Mutating a nanobody against an NLP/P60 protein

A glutamate on a helix of the NLP/P60 protein from Leadbetterella byssophila meets three consecutive residues of the starting nanobody (VHH), through packing, hydrogen bonds and a salt bridge. No design here has been made or assayed, so all structures and outcomes are computed.

Target sequence: MRKQILLIALVLFFASCKKNSAPAANKNQILPDIALRYKGTPYKYGGNTAQGMDCSGLVFRTFAELNRSFPRSSYEQAEIFPSVPQSQIREGDLLYFKIGKTKQINHTGIVTRVVNKETIMFIHSSSSAGVREDNLYSKYWAPKFVKATRPKI

Starting nanobody: DVQLVESGGGLVQPGGSLRLSCAYSGSISSFGTMDWYRQAPGKERELVAGIFRLRRSGADSTNYADSVKGRFTISRDSAKNTVYLQMNSLKPEDTAVYYCNAVNYTTTGADEYWGQGTQVTVSS

Predicted starting complex, target first:
């Protein structure tokens, strides 16, 4: 119901903004804009709905809203799109992390805002707090960062 | 450019099996996505199964709609430029036109391709 309304509004927005639709960087905002609609969703292991999501479930759901398939696990998601250097991270990139003592990627999120070279916000489903934004360069997240990848949509 | 041609549809009794094939021409990049969708009369097109090539290993990862898990299997034969959908334990609600879809990622974006579809009818 909300998704159908949003899809209709998105189409009408593009059509109605023909003269002023020059914000051509809108492709970079497609995934972040979808993911931000889930902010506040509680964490749920294995979940991918507005009732509860895990980290890769948020990303999986974001692609599903574009009628695109995507792997369910974060470590496989990390293998689909090309990597980008950390210095070139931009809105819409996917971030991948290792939390705890692991050799495998086990956490992921979507870049929502590049504020400056020391503040890059990403949205993710935190096991402690659900879907929220955090800073890549925070004391907690910076040492866990593995790589960024760039979706092409 | 890429062309997709589905085959293998037909009429089958409930509980039966069919294998759909999607032959593709042209070069799909080393990290393409290929999917099967279906559309029943009067319904929206829905994703059935997807197959993804993992960049590091070259192995395939797969995903399925809940309604077909355990009954359908997607697979790829890169030597034959073909993706398959093995459909077992077919039910009347599986009746639909089945479409192959491919997304080829380029430096400027994503190119999406669709086949014409193949009819699957499950009826006694």
């Amino acid at each position: 119901m909300r998704k159908q309304i949003l899809l209709i509004a998105l189409v009408l927005f593009f059509a109605s903004c023909k003269k002023n639709s020059a914000p051509a960087a809108n492709k970079n905002q497609i995934l972040p804009d979808i993911a931000l609609r889930y902010k506040g969703t509680p964490y749920k292991y294995g979940g991918n709905t507005a009732q509860g999501m895990d980290c890769s479930g948020l990303v999986f759901r974001t692609f599903a809203e574009l009628n695109r398939s995507f792997p369910r696990s974060s470590y496989e998601q990390a293998e689909i799109f090309p990597s980008v250097p950390q210095s070139q991270i931009r809105e819409g990139d996917l971030l991948y992390f290792k939390i705890g003592k692991t050799k495998q990627i086990n956490h992921t999120g979507i870049v929502t805002r590049v504020v400056n070279k020391e503040t890059i916000m990403f949205i993710h489903s935190s096991s402690s707090a659900g879907v929220r934004e955090d800073n890549l360069y925070s004391k907690y997240w910076a040492p866990k960062f593995v790589k960024a990848t760039r979706p092409k949509i | 450019d890429v062309q997709l041609v589905e085959s293998g549809g037909g009429l089958v009794q409930p509980g039966g099996s069919l294998r759909l094939s999607c032959a593709y021409s042209g070069s799909i990049s080393s990290f393409g996505t290929m999917d099967w969708y279906r559309q029943a009369p009067g319904k929206e097109r829905e994703l059935v199964a997807g197959i993804f090539r993992l960049r590091r290993s070259g192995a395939d990862s797969t995903n399925y709609a809940d309604s077909v898990k355990g009954r359908f299997t997607i697979s790829r034969d890169s030597a034959k430029n073909t993706v398959y959908l093995q459909m077992n334990s077919l039910k009347p609600e599986d009746t639909a036109v089945y479409y192959c879809n491919a997304v080829n990622y380029t430096t400027t974006g994503a190119d999406e391709y669709w086949g014409q579809g193949t009819q699957v009818t499950v009826s006694s």

Numbering is sequential along each chain, without an antibody scheme. The glutamate is target E79, and its partners are the binder's L54, R55 and R56 in CDR2. The binder's CDR1 and framework reach the target loop around N67 and S69, while CDR3 meets target F81 and K152. Every trial mutates the baseline, meaning the best design so far, and is judged against it.

Trial 1. D35E, R55H and Y105L alter all three CDRs. D35 hydrogen-bonds to target S69, R55 lies along target E79 through P82, and Y105 packs against target F81 and K152. The variant will presumably bind far more weakly than the baseline. No reliable complex emerges, and with three contact residues changed, the cause cannot be singled out.

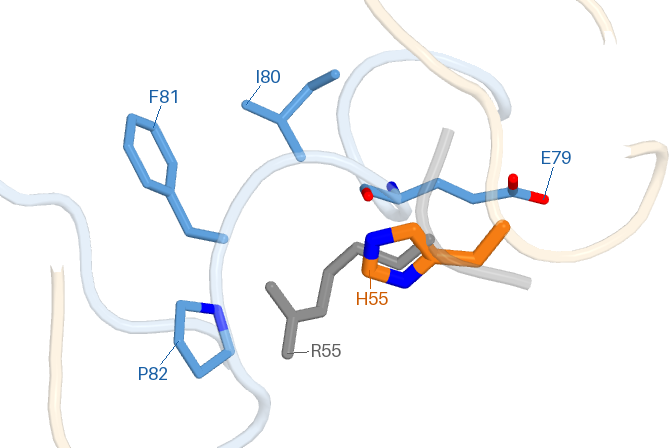
R55H beside target E79, I80, F81 and P82, with the old side chain gray, the new one orange and the target's residues blue. Here and below, any dashes link polar atoms that lie close in one sampled model; the discussion ignores those that don't recur across predictions.

Trial 2. L54F replaces a leucine resting against target E76 and E79. The substitution is predicted to reduce affinity sharply. The nanobody has no dependable placement, which suggests that a rigid ring fits this part of the helix less well than branched leucine.

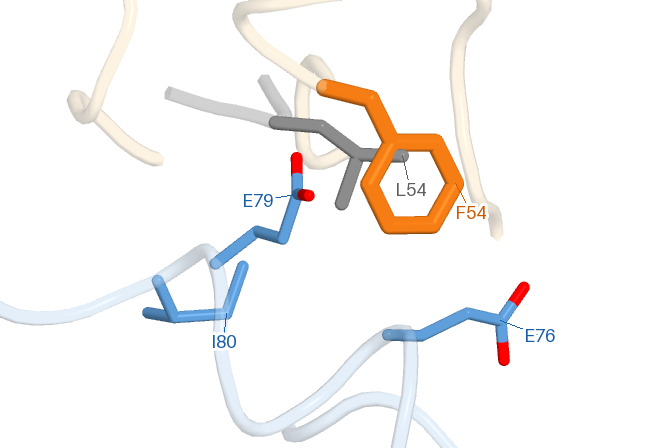
L54F with target E76, E79 and I80.

Trial 3. S30D and G32A change CDR1 residues without steady target contacts, while R56S removes the arginine that packs on target E79 and forms the salt bridge. Predicted binding after these mutations is stronger, and all three enter the baseline. S56 keeps the backbone hydrogen bond to E79 and adds one from its hydroxyl, while D30 and A32 make no lasting contact. A short polar side chain may serve as well as an exposed salt bridge, though the gain belongs to the trio.

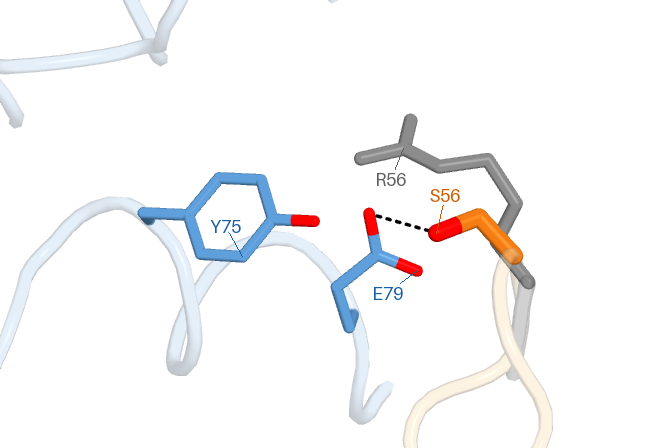
R56S with target Y75 and E79.

Trial 4. G50Q, F52Y and R55Y all fall in CDR2. G50 grazes target S69, F52 packs on target S69, F70, P71 and I80, and R55 hydrogen-bonds to target E79 and I80. The thing to know about this set is that it greatly weakens the modelled interaction. The nanobody docks differently, with Q50 on target I30, Y52 on I30 and I34, and Y55 on E65 and N67. The original site may be unable to accommodate these side chains together.

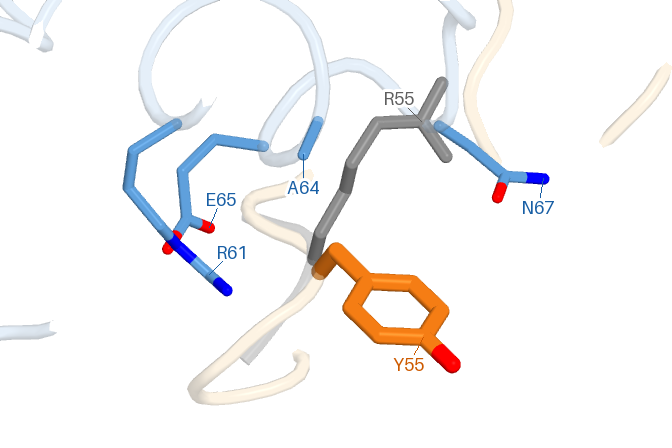
R55Y with target R61, A64, E65 and N67, the old binder overlaid on the new pose.

Trial 5. T33Q in CDR1 and G50L in CDR2 enlarge two residues that only brush target S69. For the complex, this is predicted to be a strongly affinity-reducing change. No convincing binding mode is found. Light contact need not mean spare room, and either side chain could crowd the target loop.

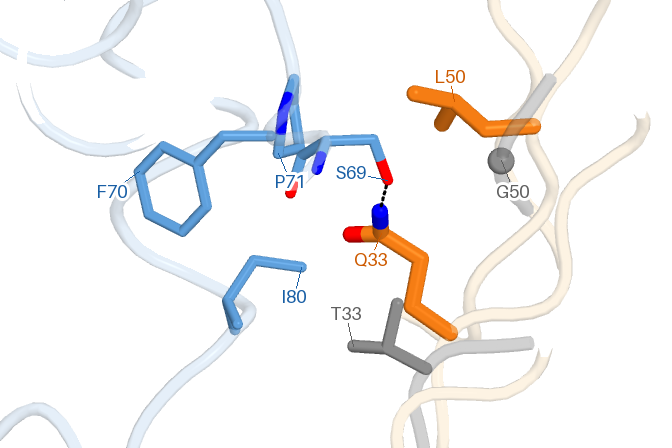
T33Q and G50L with target S69, F70, P71 and I80.

Trial 6. G50Y puts a ring beside target S69, and Y105I removes the one lying against target F81 and K152. The variant is expected to bind much more weakly than the baseline. Its position on the target is unresolved. Crowding at 50 and lost aromatic packing at 105 are both plausible causes.

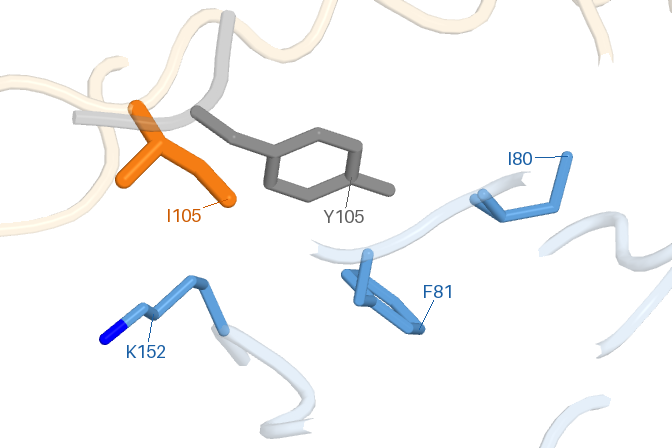
Y105I overlaid on the earlier pose, with target I80, F81 and K152.

Trial 7. R55D reverses the charge of the residue spanning target E79 through P82, and S56Y enlarges the serine bonded to E79. The substitutions markedly reduce computed affinity. No trustworthy complex forms. Repulsion between the new aspartate and E79 is a reasonable guess, although the tyrosine's part is not separated here.

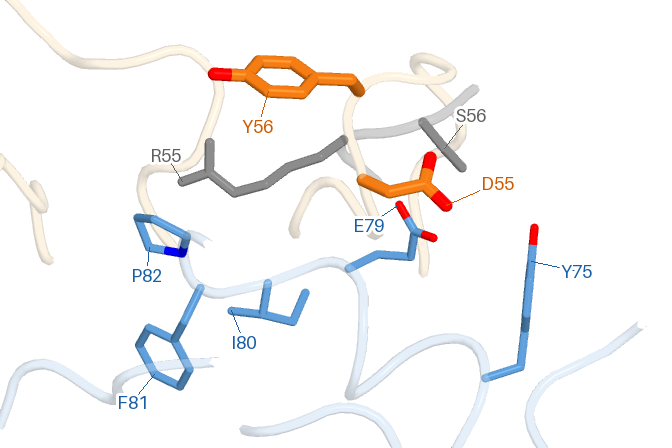
R55D and S56Y overlaid on the earlier pose, with target Y75 and E79 through P82.

Trial 8. G109W adds a large ring to CDR3 where glycine just reaches target K152. Modelled binding after G109W is about the same, so the baseline keeps glycine. The tryptophan also only skims K152, and binder T107 gains a backbone hydrogen bond to that lysine. This position seems to have room for bulk but little to offer it.

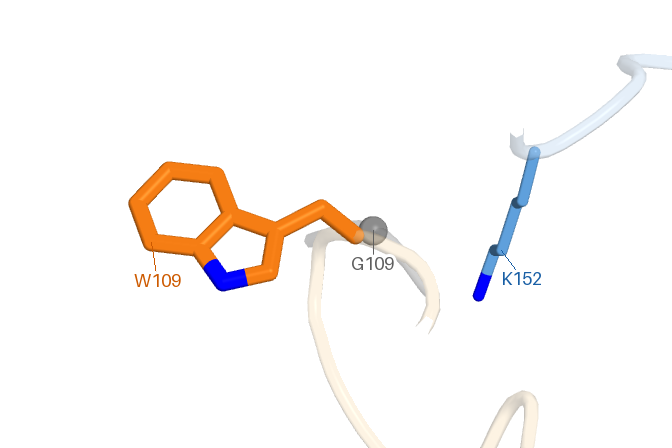
G109W with target K152, the old binder overlaid on the new pose.

Trial 9. L54P changes the leucine lying on target E76 and E79. The main point about this mutation is that it severely weakens the predicted interaction. The model settles on no clear arrangement. Proline shortens the side chain and constrains the backbone, which may distort the stretch of CDR2 that holds E79.

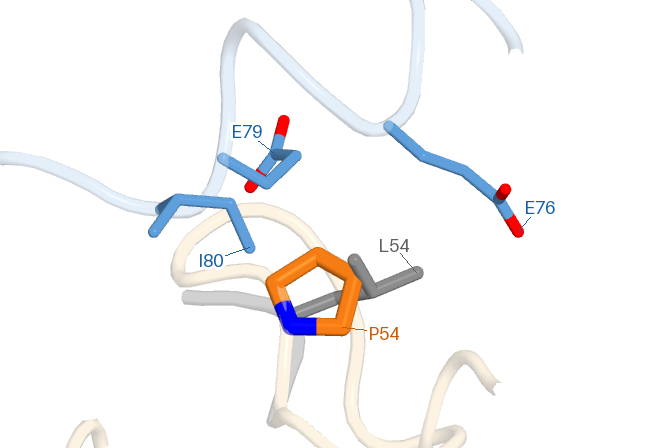
L54P overlaid on the earlier pose, with target E76, E79 and I80.

Trial 10. F52L shrinks the residue covering target S69 through P71 and I80, while L54Y enlarges the one on target E76 and E79. In the modelled complex, the pair is a heavily affinity-reducing change. No credible docking remains. Since phenylalanine alone at 54 has a similar effect, the tyrosine could be sufficient, leaving the role of F52L open.

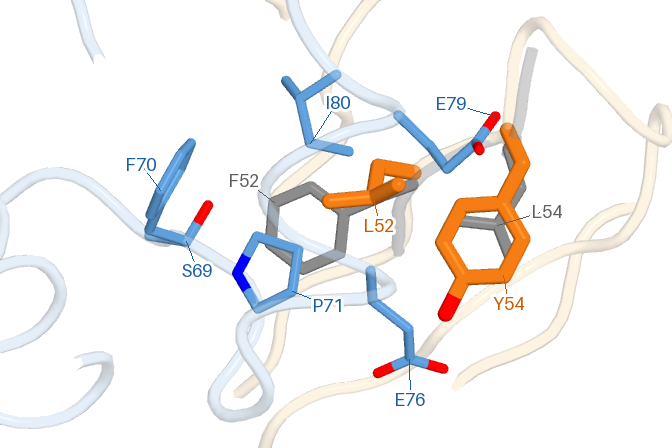
F52L and L54Y overlaid on the earlier pose, with target S69, F70, P71, E76, E79 and I80.

Trial 11. S56Y, at the serine bonded to target E79, is combined with G109W, at the glycine near target K152. The variant will presumably bind on par with the baseline, and neither mutation is kept. Y56 retains the backbone bond to E79, packs against it and hydrogen-bonds to target S83, while W109 rests on target K27. Binder S57 and Y105 also gain hydrogen bonds, to E79 and K152 respectively, so extra contacts do not guarantee progress. The tolerance of Y56 points toward R55D as the problem in trial 7.

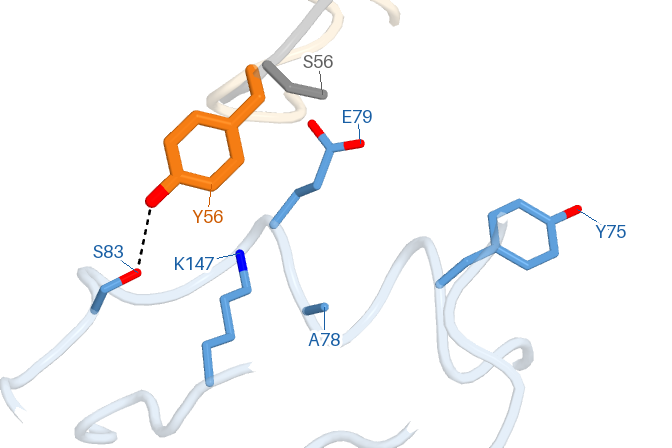
S56Y with target Y75, A78, E79, S83 and K147.

Trial 12. R55K replaces the arginine stretched along target E79 through P82, and S57T changes a neighbor with no steady contact. The substitutions enhance predicted affinity, and both join the baseline. K55 keeps only a backbone hydrogen bond to E79, and T57 has no stable partner. Elsewhere, binder T33 and Y105 now pack on target I80, and Y105 hydrogen-bonds to target R68. The slimmer lysine may let them close in on I80, but neither mutation is tried alone.

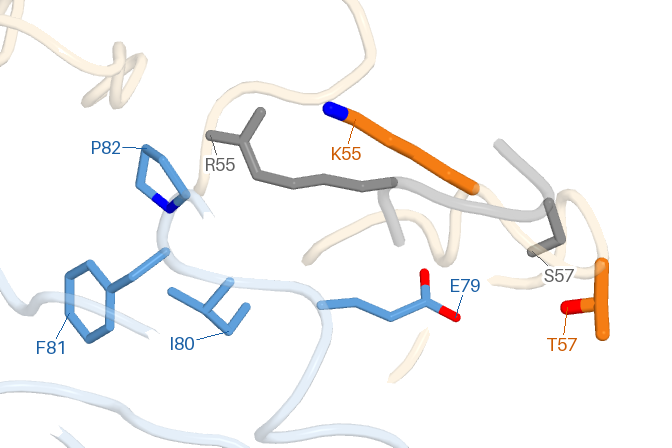
R55K and S57T with target E79, I80, F81 and P82.

Trial 13. G50Y is paired with T106N in CDR3. The glycine lightly touches target S69, and the threonine target P82 and K152. Computed binding after these mutations is much weaker. The complex again lacks a reliable structure. Every enlargement of G50 so far accompanies a large loss, suggesting tight space, though always alongside other mutations.

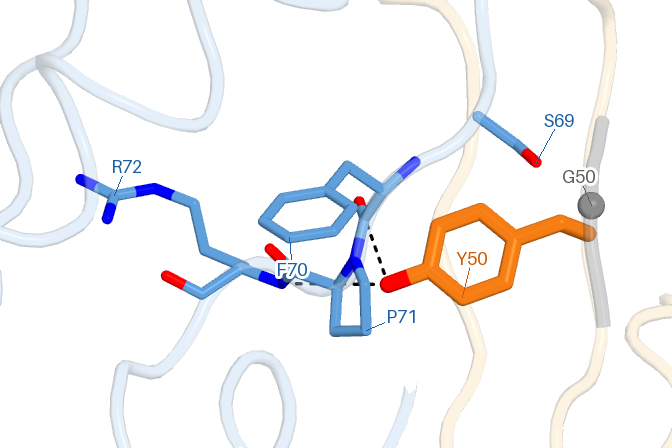
G50Y with target S69, F70, P71 and R72.

Trial 14. V103A trims a CDR3 residue that has no steady contact with the target. What matters about V103A is that it strengthens the predicted interaction, and it is carried forward. Alanine makes no lasting contact either, so the contacts do not explain the gain. An effect on the shape of CDR3 is possible.

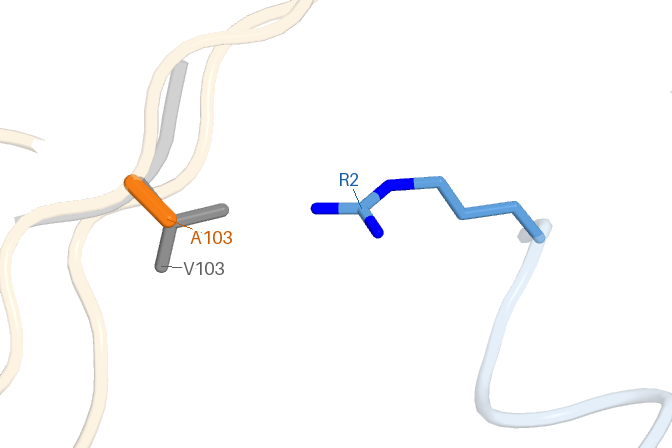
V103A with target R2.

Trial 15. F52M replaces the ring now packed on target P71, E76 and I80, and E112S changes a CDR3 residue with no regular partner. For binder and target together, this is computed to be a strongly affinity-reducing change. M52 reaches P71 and I80 but not E76, S112 makes no steady contact, and binder T33 loses I80. Flexible methionine probably fills this patch less well, though E112S may contribute.

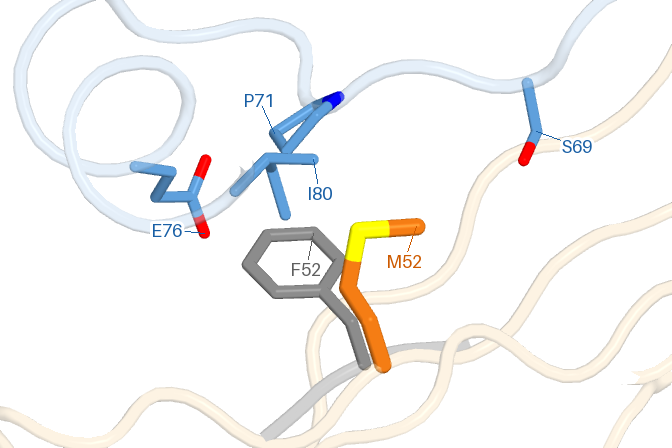
F52M with target S69, P71, E76 and I80.

Trial 16. K55N shortens the lysine whose backbone bonds to target E79, and T106I changes the threonine skimming target P82 and K152. The variant is expected to bind more weakly than the baseline. N55 preserves the backbone bond, and I106 grazes target I80. Binder F52 gains packing on target S69 and F70, but T33 loses I80. That loss, or the removal of positive charge near E79, could account for the decline.

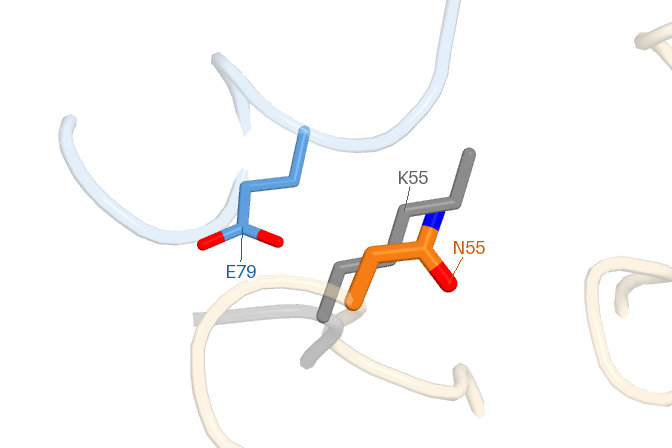
K55N with target E79.

Trial 17. F52S and Y105G remove two rings, and T106Y adds one. F52 covers target P71, E76 and I80, Y105 touches target R68, I80, F81 and K152, and T106 brushes target P82 and K152. The substitutions greatly reduce predicted affinity. The nanobody shifts, S52 and G105 hardly touch the target, and binder T33 leaves I80. Y106 packs on P82 and bonds to the backbone of target E79, apparently too little to replace both rings.

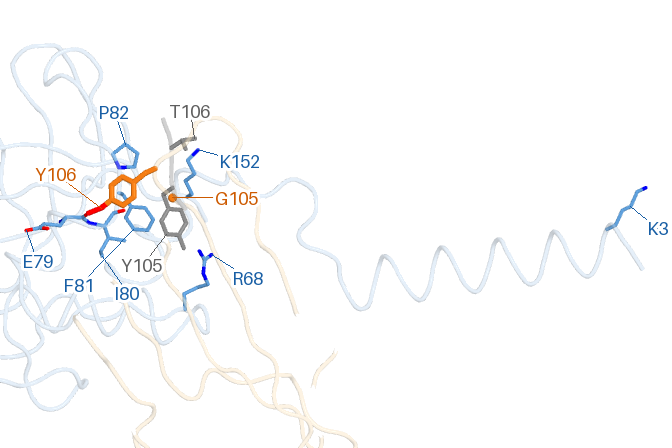
Y105G and T106Y with target K3, R68, E79 through P82 and K152.

Trial 18. G50F, S56E and N101R change the glycine beside target S69, the serine bonded to target E79 and a CDR3 residue without steady contact. Predicted binding after these mutations is far weaker. No well-defined complex results. Bulk at 50 and a second carboxylate beside E79 are both suspects, and the effect of N101R is unknown.

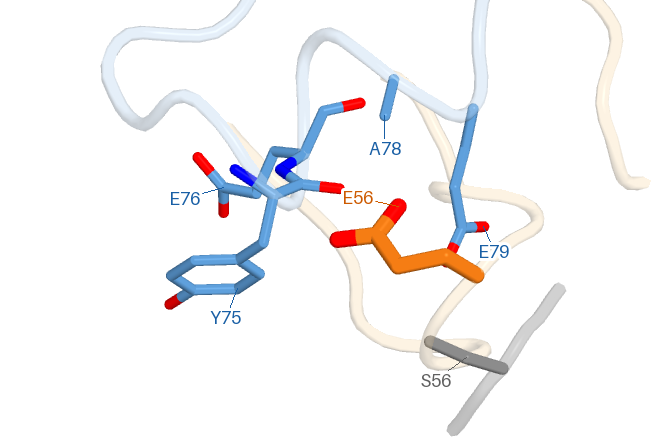
S56E overlaid on the earlier pose, with target Y75, E76, A78 and E79.

The best design is the baseline from trial 14, carrying S30D, G32A, R55K, R56S, S57T and V103A. It is predicted to bind far better than the start, with a confidently modelled interface.

Final nanobody: DVQLVESGGGLVQPGGSLRLSCAYSGSISDFATMDWYRQAPGKERELVAGIFRLKSTGADSTNYADSVKGRFTISRDSAKNTVYLQMNSLKPEDTAVYYCNAANYTTTGADEYWGQGTQVTVSS

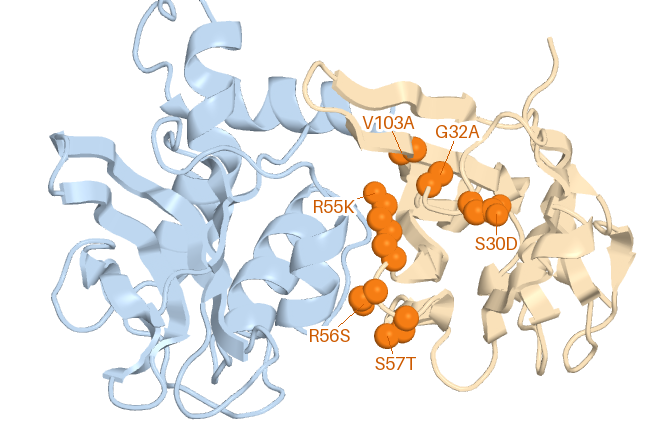
The final complex, with the target pale blue, the binder pale orange and the mutated side chains as orange spheres.

Against this target, the predictions favor aromatic packing around I80. The binder's F52 covers target P71, E76 and I80, while Y105 packs on target I80, F81 and K152 and bonds to R68, with T33 also resting on I80. Every variant replacing either ring fares much worse, though each carries other mutations. At binder position 54, single mutations favor leucine over phenylalanine or proline.

Target E79 is best served in these models by backbone hydrogen bonds from binder positions 55 and 56, with lysine at 55 and serine at 56. The starting salt bridge appears dispensable, and acidic residues at either position are best avoided. Glycine is favored at binder position 50, and alanine over valine at 103, while bulk at 109 brings no predicted benefit. The binder's D35 and N63 bond to target S69, Y37, R45 and L47 to N67, and S61 to E76. These contacts are largely unprobed, so the predictions support keeping them without showing that they are optimal.